# Shaping a minibinder against a response regulator

The target is a response regulator transcription factor, or one domain of it: MPVDTLVCIIDDDEAIRESLRLLLYAGDLRSVSYPSADAFLADQALQTIDCLLLDIRMPGTDGLELFRILKRRRFAAPVIFITGHGDIPLAVSAIKQGAFDFLTKPFMEGELLAKVRAAIEHSRSGLQQRLELQNLQSRVDACTPRERDVMQFLVKGLSNKGIAETLGISPRTVEIHRAHVMEKMEADSLPTLVRMIAMLDTGDATDGPPAGPESPFSPSD

The starting binder has 65 residues: MESEADRKFRELAERVRRRAASGSLSREDILEFFKEMRRIVDEDPDFSKDVFQRLVRLLYRALYA

Computed backbone of the complex, before any changes:
């Protein structure tokens, strides 16, 4: 069953739009198409797009011009250009400017599907990571200040006794906080909790920055 | 066992081959064949993808020939 993925096609040639929709359908991919850049930009009911197939040469706003507009608007979906053989240098330039990939017409069905699936996976992996980090941060925020103190030392590997000594509380109180931390974080084990916190630290969401590369070098004497 | 959609795709493929062999397959004809395929899919989505995929490839190649 197709999931919520949506591929968008922008090409002024109706036969090409229809061929792409059927090729994508054969690969179990939903799609929507537009005959022009302006039609695409005007559609206020447009769903979230997971991949954009964009023809380079179109009347009016061409594909490269649309790509520049989308970059300014921080359009998140990966862009794959569909190009004729004579436009390959333009497609290569677009890759250098952040396009995900390109396809040269005519292409094999397998090539189209492989590149589209790679683009979707790339896009969803980034979104999934961002959503996961937001969820983890929300769980941390639901902990009390004392629970966060206990969690901090748990992930550093301190024992309940060590945490109790550090925080000036009883080991039984540490056990209570630890249980609440594990429950609120939805962690079934300490290693799981450690991995969750490591994700937040590298995701730059909850921790102060580590020592950055303010000075790339010179721990000189 | 062949579905109704599979039979329609096979019959459509024969029409496409006949038009191609006679040299009478225009881009507008190819577009109309794609639209007919979409209608078949919409009406009876329970079909073998094998026949469907071959027909899509046939028309796709004709489009760029």
């Amino acid at each position: 069953m197709p999931v919520d993925t949506l591929v968008c096609i922008i090409d002024d040639d109706e036969a090409i739009r229809e061929s792409l929709r059927l090729l994508l359908y054969a690969g179990d991919l939903r799609s929507v198409s537009y005959p022009s850049a302006d039609a695409f930009l005007a559609d206020q009911a447009l769903q979230t797009i997971d991949c954009l197939l964009l023809d380079i040469r179109m009347p009016g706003t061409d594909g490269l011009e649309l790509f520049r507009i989308l970059k300014r608007r921080r359009f998140a979906a990966p862009v794959i250009f569909i190009t004729g053989h004579g436009d390959i240098p333009l497609a290569v330039s677009a890759i250098k400017q952040g396009a995900f990939d390109f396809l040269t017409k005519p292409f094999m069905e397998g090539e189209l599907l492989a590149k589209v699936r790679a683009a979707i996976e790339h896009s969803r992996s980034g979104l999934q990571q961002r959503l996961e980090l937001q969820n983890l941060q929300s769980r941390v925020d639901a902990c009390t200040p004392r629970e966060r103190d206990v969690m901090q030392f748990l992930v550093k590997g301190l024992s309940n006794k060590g945490i109790a000594e550090t925080l000036g509380i009883s080991p039984r109180t540490v056990e209570i906080h630890r249980a609440h931390v594990m429950e609120k974080m939805e962690a079934d084990s300490l290693p799981t909790l450690v991995r969750m916190i490591a994700m937040l630290d590298t995701g730059d969401a909850t921790d102060g920055p580590p020592a950055g590369p303010e000075s790339p070098f010179s721990p000189s004497d | 066992m062949e579905s109704e959609a599979d039979r329609k795709f096979r019959e459509l493929a024969e029409r496409v081959r006949r038009r191609a062999a006679s040299g009478s397959l225009s881009r507008e004809d190819i577009l109309e064949f794609f639209k007919e395929m979409r209608r078949i899919v919409d009406e009876d989505p329970d079909f073998s993808k094998d026949v469907f995929q071959r027909l899509v490839r046939l028309l796709y190649r004709a489009l760029y020939a």

The site centres on a target helix running from acidic E14 and E18 to nonpolar L22, L23, Y25 and A26, with D13, D28 and the stretch from K105 to E109 alongside. All structures and binding effects here are computed predictions, not measurements. Each step alters the working design, the best one so far.

## F to L at position 34, K to R at position 49

Binder F34 rests on target E18, S19 and L22, while K49 pairs with target D28. Do these substitutions improve or spoil binding?

They are predicted to improve it, and both enter the working design. Each new residue keeps the same partners, so the contacts do not explain the gain.

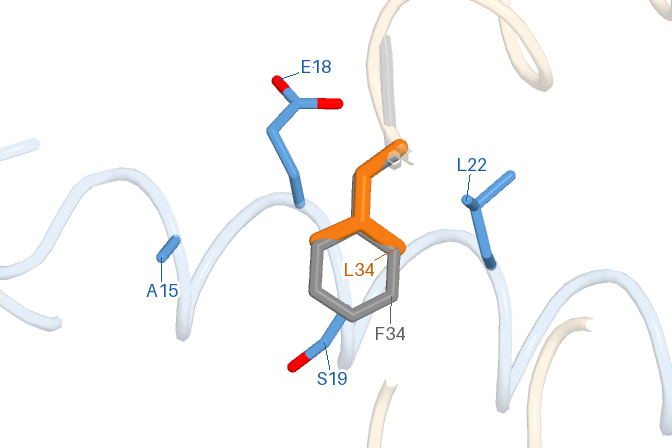
F to L at position 34, old side chain gray and new orange, with target A15, E18, S19 and L22 in blue. The close-ups each come from a single predicted structure, whose polar contacts are dashed; the text follows the consensus of the predictions, so the two can differ.

## R to S at position 27, F to L at position 52

Binder R27 forms a salt bridge with target D13, and F52 covers target L22, Y25 and A26. Is this pair an upgrade?

No, it is a predicted downgrade. The bridge disappears, and L52 reaches only target A26. Either loss could be responsible.

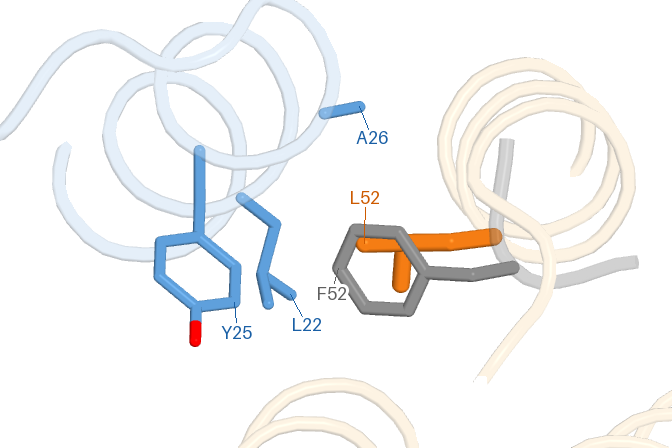
F to L at position 52, with target L22, Y25 and A26.

## K to N at position 35, R to N at position 38, F to M at position 47, Y to L at position 64

Binder K35 bridges to target E14, R38 lies near target R21, F47 touches target Y25, and Y64 meets target I16, K105 and P106. Does replacing them weaken binding?

Yes, greatly, the prediction says. The binder cannot be placed reliably, so the cause stays unclear.

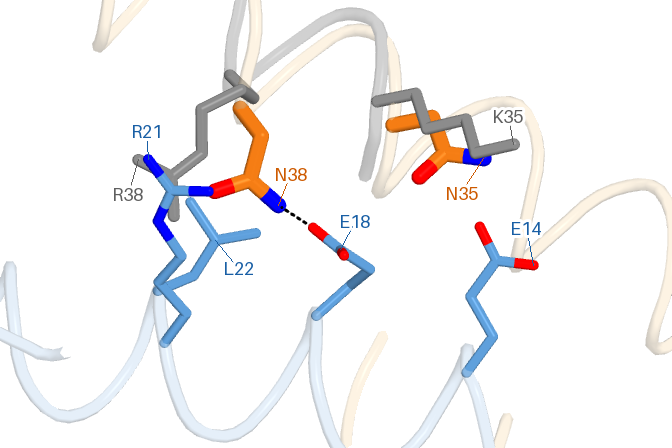
R to N at position 38 and K to N at position 35, with target E14, E18, R21 and L22.

## R to L at position 38, F to M at position 47, V to L at position 56, Y to F at position 60

Binder R38 neighbours target R21, F47 touches target Y25, and V56 meets target L22 and L23. Binder Y60 contacts target L23 and F107, hydrogen bonding to the latter's backbone. What happens to affinity?

Predicted affinity falls. Although L38 settles against target E18 and L22 and the other packing survives, F60 lacks the hydroxyl for that bond, one possible cost.

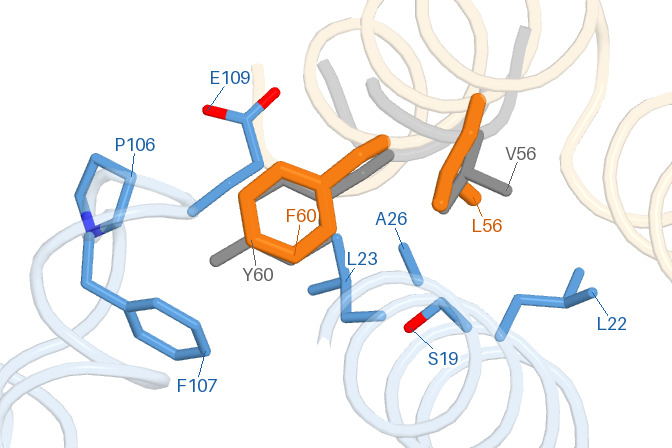
Y to F at position 60 and V to L at position 56, with target L22, L23 and F107.

## V to I at position 41, Q to K at position 53

Binder V41 touches target Y25, and Q53 touches target A26. Does this step help or hurt?

It helps predicted binding, and both substitutions stay. Their partners are unchanged, while binder R49 now also leans on target Y25. Isoleucine's extra carbon may fill space beside that ring, and lysine may suit the acidic surroundings.

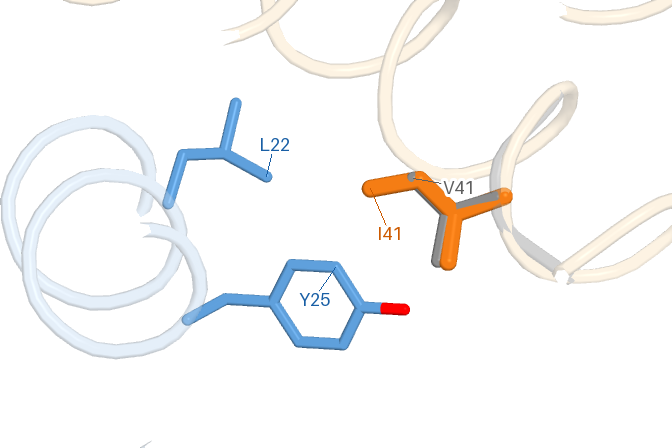
V to I at position 41, with target L22 and Y25.

## M to Y at position 37, L to F at position 63

Binder M37 sits against target L22, and L63 against target A15. Are aromatic rings an upgrade here?

No, they are a large predicted downgrade, with no dependable bound arrangement. One or both rings may be too bulky.

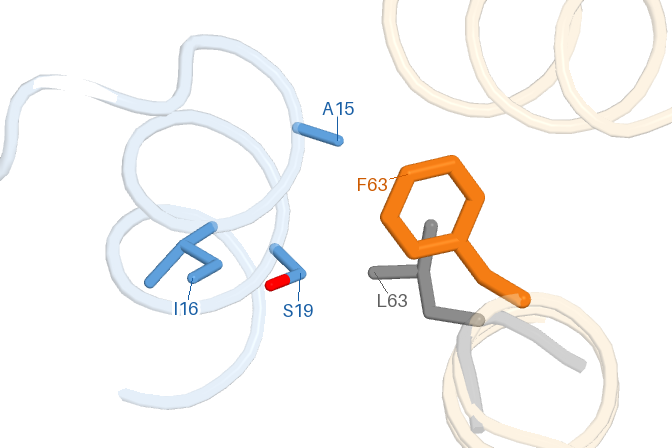
L to F at position 63, with target A15, I16 and S19.

## L to Y at position 31, R to H at position 57

Binder L31 lies across target E14, A15 and E18, and R57 bridges to target E109. Does this pair weaken binding?

Yes, modelled binding drops sharply. Y31 keeps its partners, but binder K35 loses its bridge to target E14. H57 touches target M108 and E109 without a bridge. The lost charge pairing probably matters.

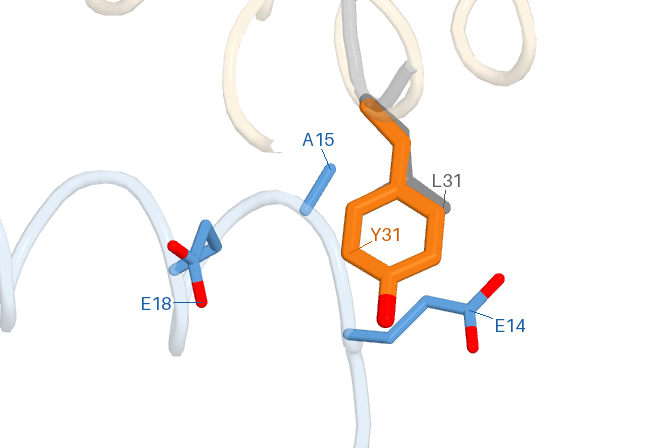
L to Y at position 31, with target E14, A15 and E18.

## K to Y at position 53, R to K at position 57

Binder K53 touches target A26, and R57 pairs with target E109. What do these substitutions do to affinity?

They lower computed affinity. Y53 reaches target A26 and E109, and K57 preserves the bridge. Binder R49 stops leaning on target Y25, but the contacts offer little explanation.

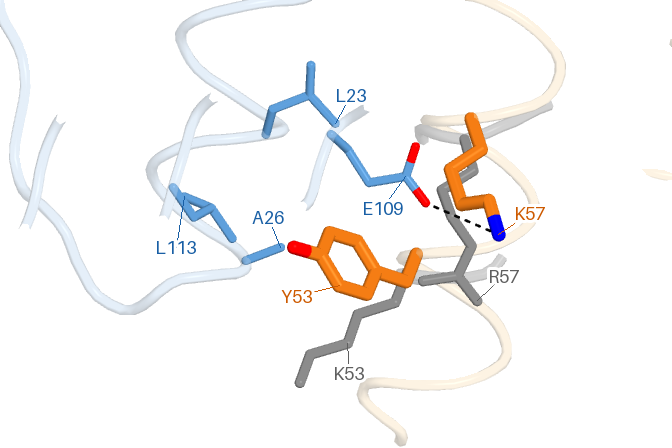
K to Y at position 53 and R to K at position 57, with target A26 and E109.

## K to Y at position 35, F to Y at position 52

Binder K35 pairs with target E14, and F52 spans target L22, Y25 and A26. Do tyrosines improve or spoil binding?

They are expected to spoil it badly, despite hydrogen bonds from Y35 to target E14 and from Y52 to target L22's backbone. These may not repay losing a salt bridge and putting a hydroxyl into a nonpolar patch.

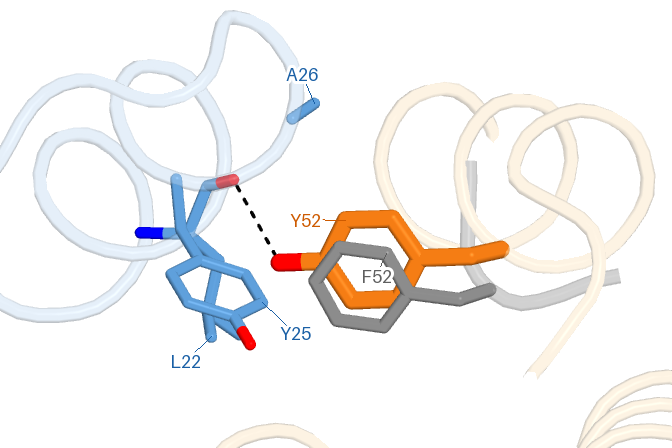
F to Y at position 52, with target L22, Y25 and A26.

## L to P at position 34, F to R at position 47, R to K at position 49, Y to F at position 60

Binder L34 meets target E18, S19 and L22, F47 meets target Y25, R49 holds target Y25 and D28, and Y60 holds target L23 and F107. Is this set an upgrade?

No, predicted binding is far worse, and the binder's placement becomes uncertain. Proline, which disrupts helices, is a plausible but unproven culprit.

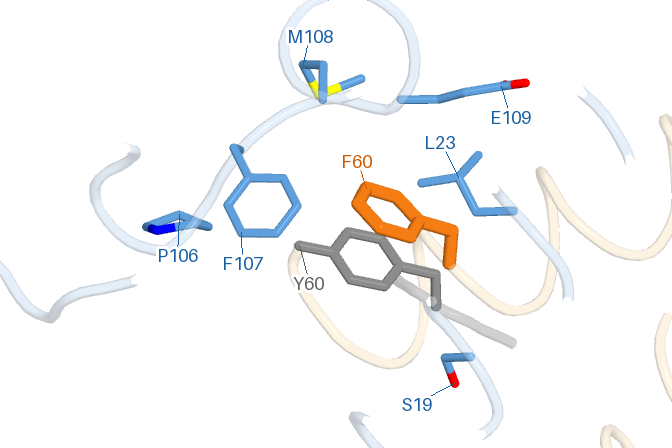
Y to F at position 60, with target L23 and F107.

## L to Y at position 31, F to M at position 47, K to T at position 53, Y to V at position 64

Binder L31 covers target E14, A15 and E18. F47 touches target Y25, K53 target A26, and Y64 target I16, K105 and P106. Does this step weaken binding?

Yes, severely in the prediction. Y31 hydrogen bonds to target E14 while binder K35's bridge again vanishes, suggesting interference. M47 keeps its contact, T53 only grazes the target, and V64 retains just target P106.

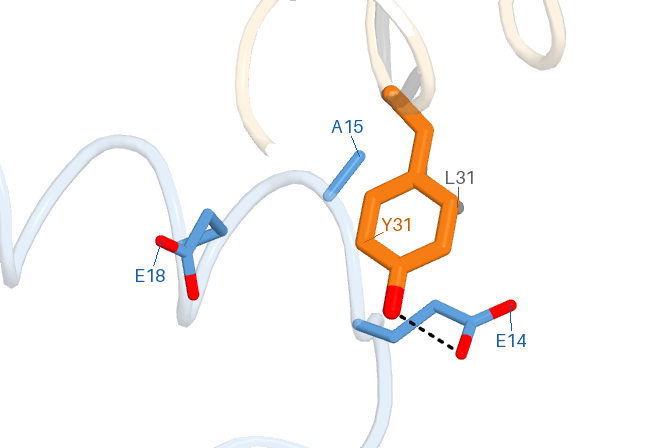
L to Y at position 31, with target E14, A15 and E18.

## Y to Q at position 60, Y to N at position 64

Binder Y60 engages target L23 and F107, and Y64 target I16, K105 and P106. What do polar amides do to affinity?

They lower predicted affinity steeply. Q60 loses target L23 and the backbone hydrogen bond, while N64 loses target I16. Reduced nonpolar burial is a likely cause.

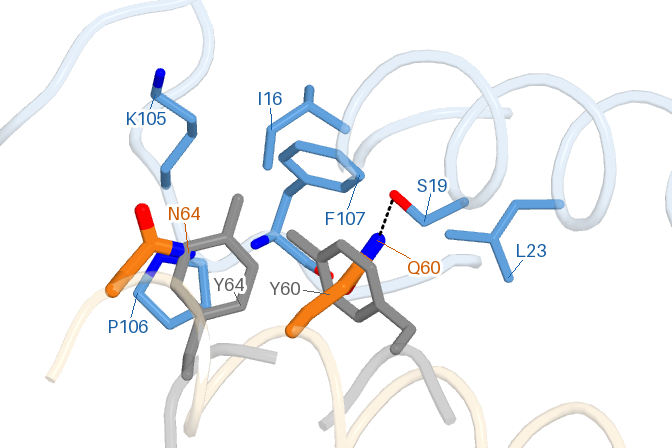
Y to Q at position 60 and Y to N at position 64, with target I16, L23, P106 and F107.

## L to A at position 31, Y to N at position 64

Binder L31 rests on target E14, A15 and E18, and Y64 on target I16, K105 and P106. Does shrinking both improve or spoil binding?

It spoils modelled binding badly, leaving no trustworthy complex. This end of the interface may retain too little packing.

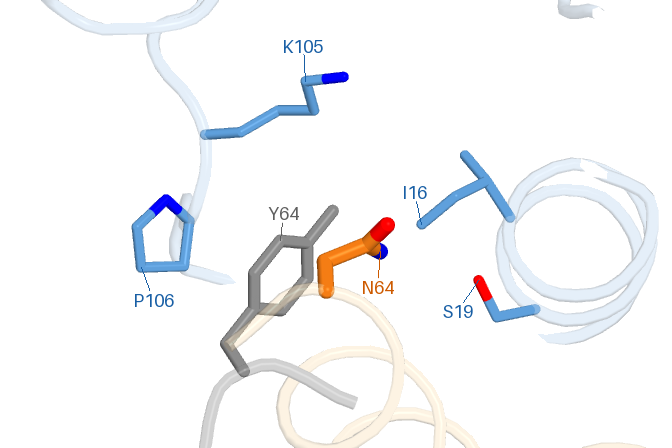
Y to N at position 64, laid onto the earlier design's pose, with target I16, K105 and P106.

## R to L at position 27, F to L at position 52

Binder R27 pairs with target D13, and F52 covers target L22, Y25 and A26. Are leucines an upgrade?

No, they are a large computed downgrade, without a reliable binding position. As in the second step, the charge and the ring go together, so their contributions cannot be separated.

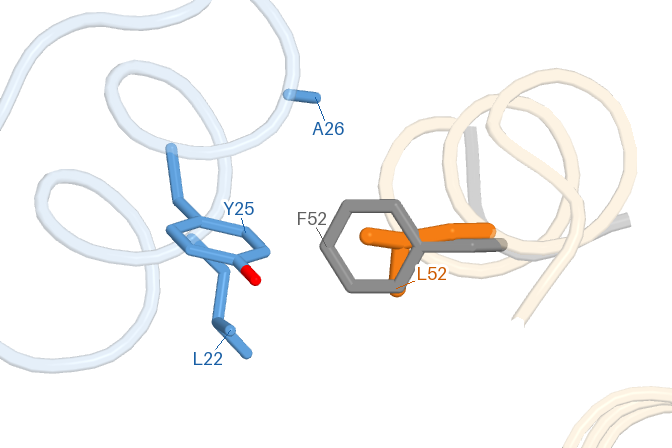
F to L at position 52, with target L22, Y25 and A26.

## F to D at position 33, V to L at position 56, Y to V at position 60, A to L at position 62

Binder F33 and A62 make no lasting target contact. V56 touches target L22 and L23, and Y60 holds target L23 and F107. Does this set weaken binding?

No, it strengthens predicted binding, and all four substitutions are kept. D33 and L62 remain off the interface, L56 keeps its partners, and V60 touches only target L23. Binder L63 gains target I16, and Y64 gains target F107. That packing may outweigh the lost contacts, including Y60's hydrogen bond, though no single substitution can take credit.

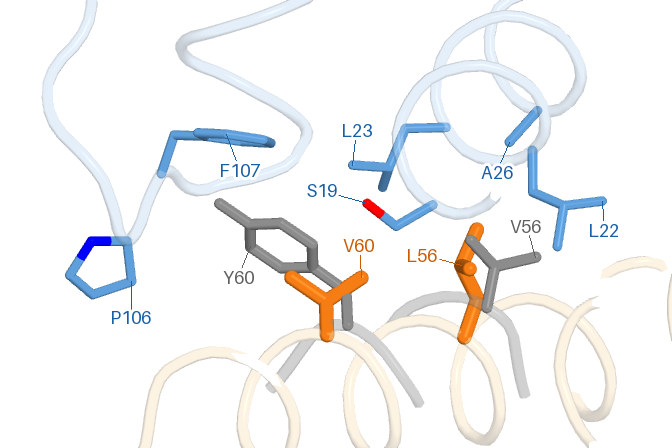
Y to V at position 60 and V to L at position 56, with target L22, L23 and F107.

## S to T at position 3, S to A at position 22, L to F at position 34, M to L at position 37

Binder S3 and S22 lack steady target contacts. L34 meets target E18, S19 and L22, and M37 meets target L22. What happens to affinity?

Predicted affinity is about unchanged, so the working design stands. F34 and L37 keep the same partners, suggesting some latitude among nonpolar side chains.

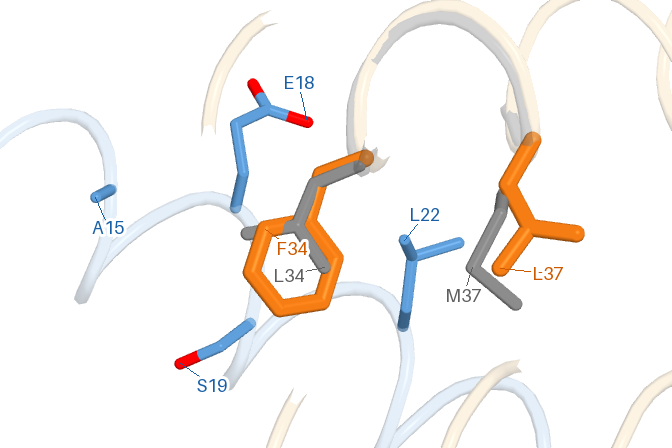
L to F at position 34 and M to L at position 37, with target E18, S19 and L22.

## L to F at position 34, D to E at position 50, R to E at position 54, Y to N at position 64

Binder L34 touches target E18, S19 and L22, and Y64 target I16 and K105 through F107. Binder D50 and R54 sit off the interface. Does this step improve or spoil binding?

It seems to do neither in the prediction, and is not adopted. F34 keeps its partners, while N64 retains only target P106. Binder R49 regains target Y25 and L63 loses target I16, so the contacts do not readily explain the tolerance.

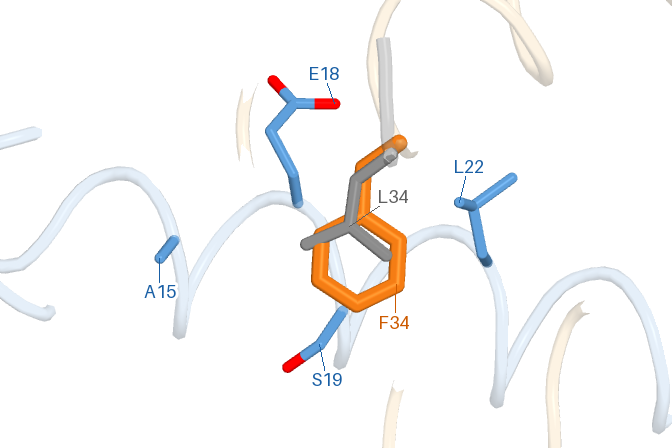
L to F at position 34, with target E18, S19 and L22.

## M to R at position 37, L to A at position 63

Binder M37 touches target L22, and L63 target A15 and I16. Is this pair an upgrade?

No, it is a large predicted downgrade, with no convincing bound structure. A charge beside target L22, a gap at binder position 63, or both could be responsible.

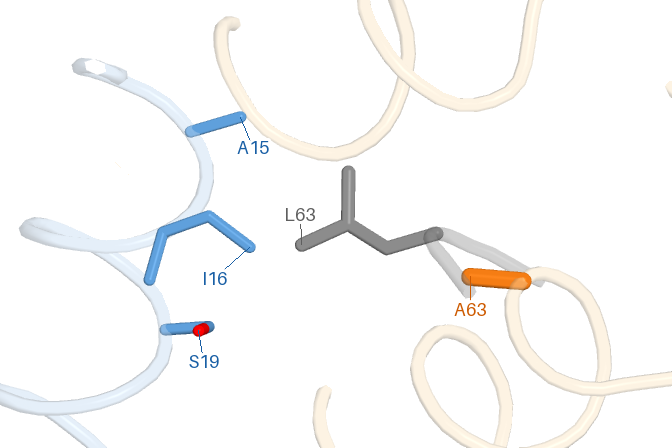
L to A at position 63, laid onto the earlier design's pose, with target A15, I16 and S19.

## What this target wants

The best design comes from the fifteenth step and is predicted to bind far better than the start: MESEADRKFRELAERVRRRAASGSLSREDILEDLKEMRRIIDEDPDFSRDVFKRLLRLLVRLLYA

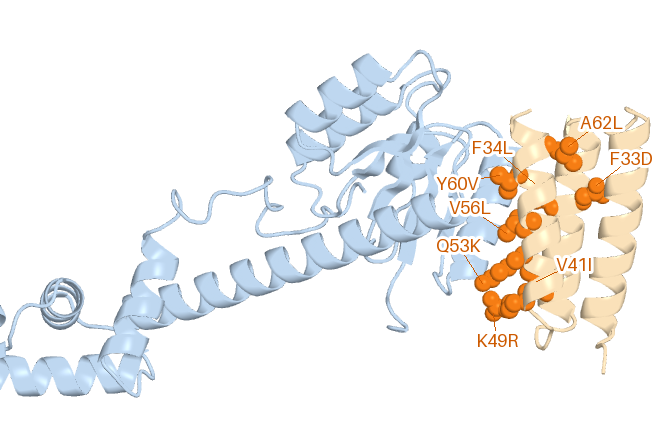
The final complex, target pale blue and binder pale orange, with side chains that differ from the start as orange spheres.

The predictions favor a nonpolar core, with binder L34, M37, I41, F52, L56 and V60 covering target L22, L23, Y25 and A26. Binder L31 and L63 extend it around target A15. At the rim, they favor positive binder residues R27, K35, R38, R49 and R57, facing target D13, E14, E18, D28 and E109 respectively.

Binder position 34 accepts leucine or phenylalanine, and position 60 can do without a hydrogen bond in suitable company. Binder Y64 packs broadly but is replaceable in at least one combination.

Because substitutions always come in groups, the cautions are inferences. The predictions favor keeping the rim's salt bridges and avoiding proline within a helix, tyrosine at binder positions 31, 37 and 52, charge at 37, smaller residues at 31 and 52, and either a ring or alanine at 63.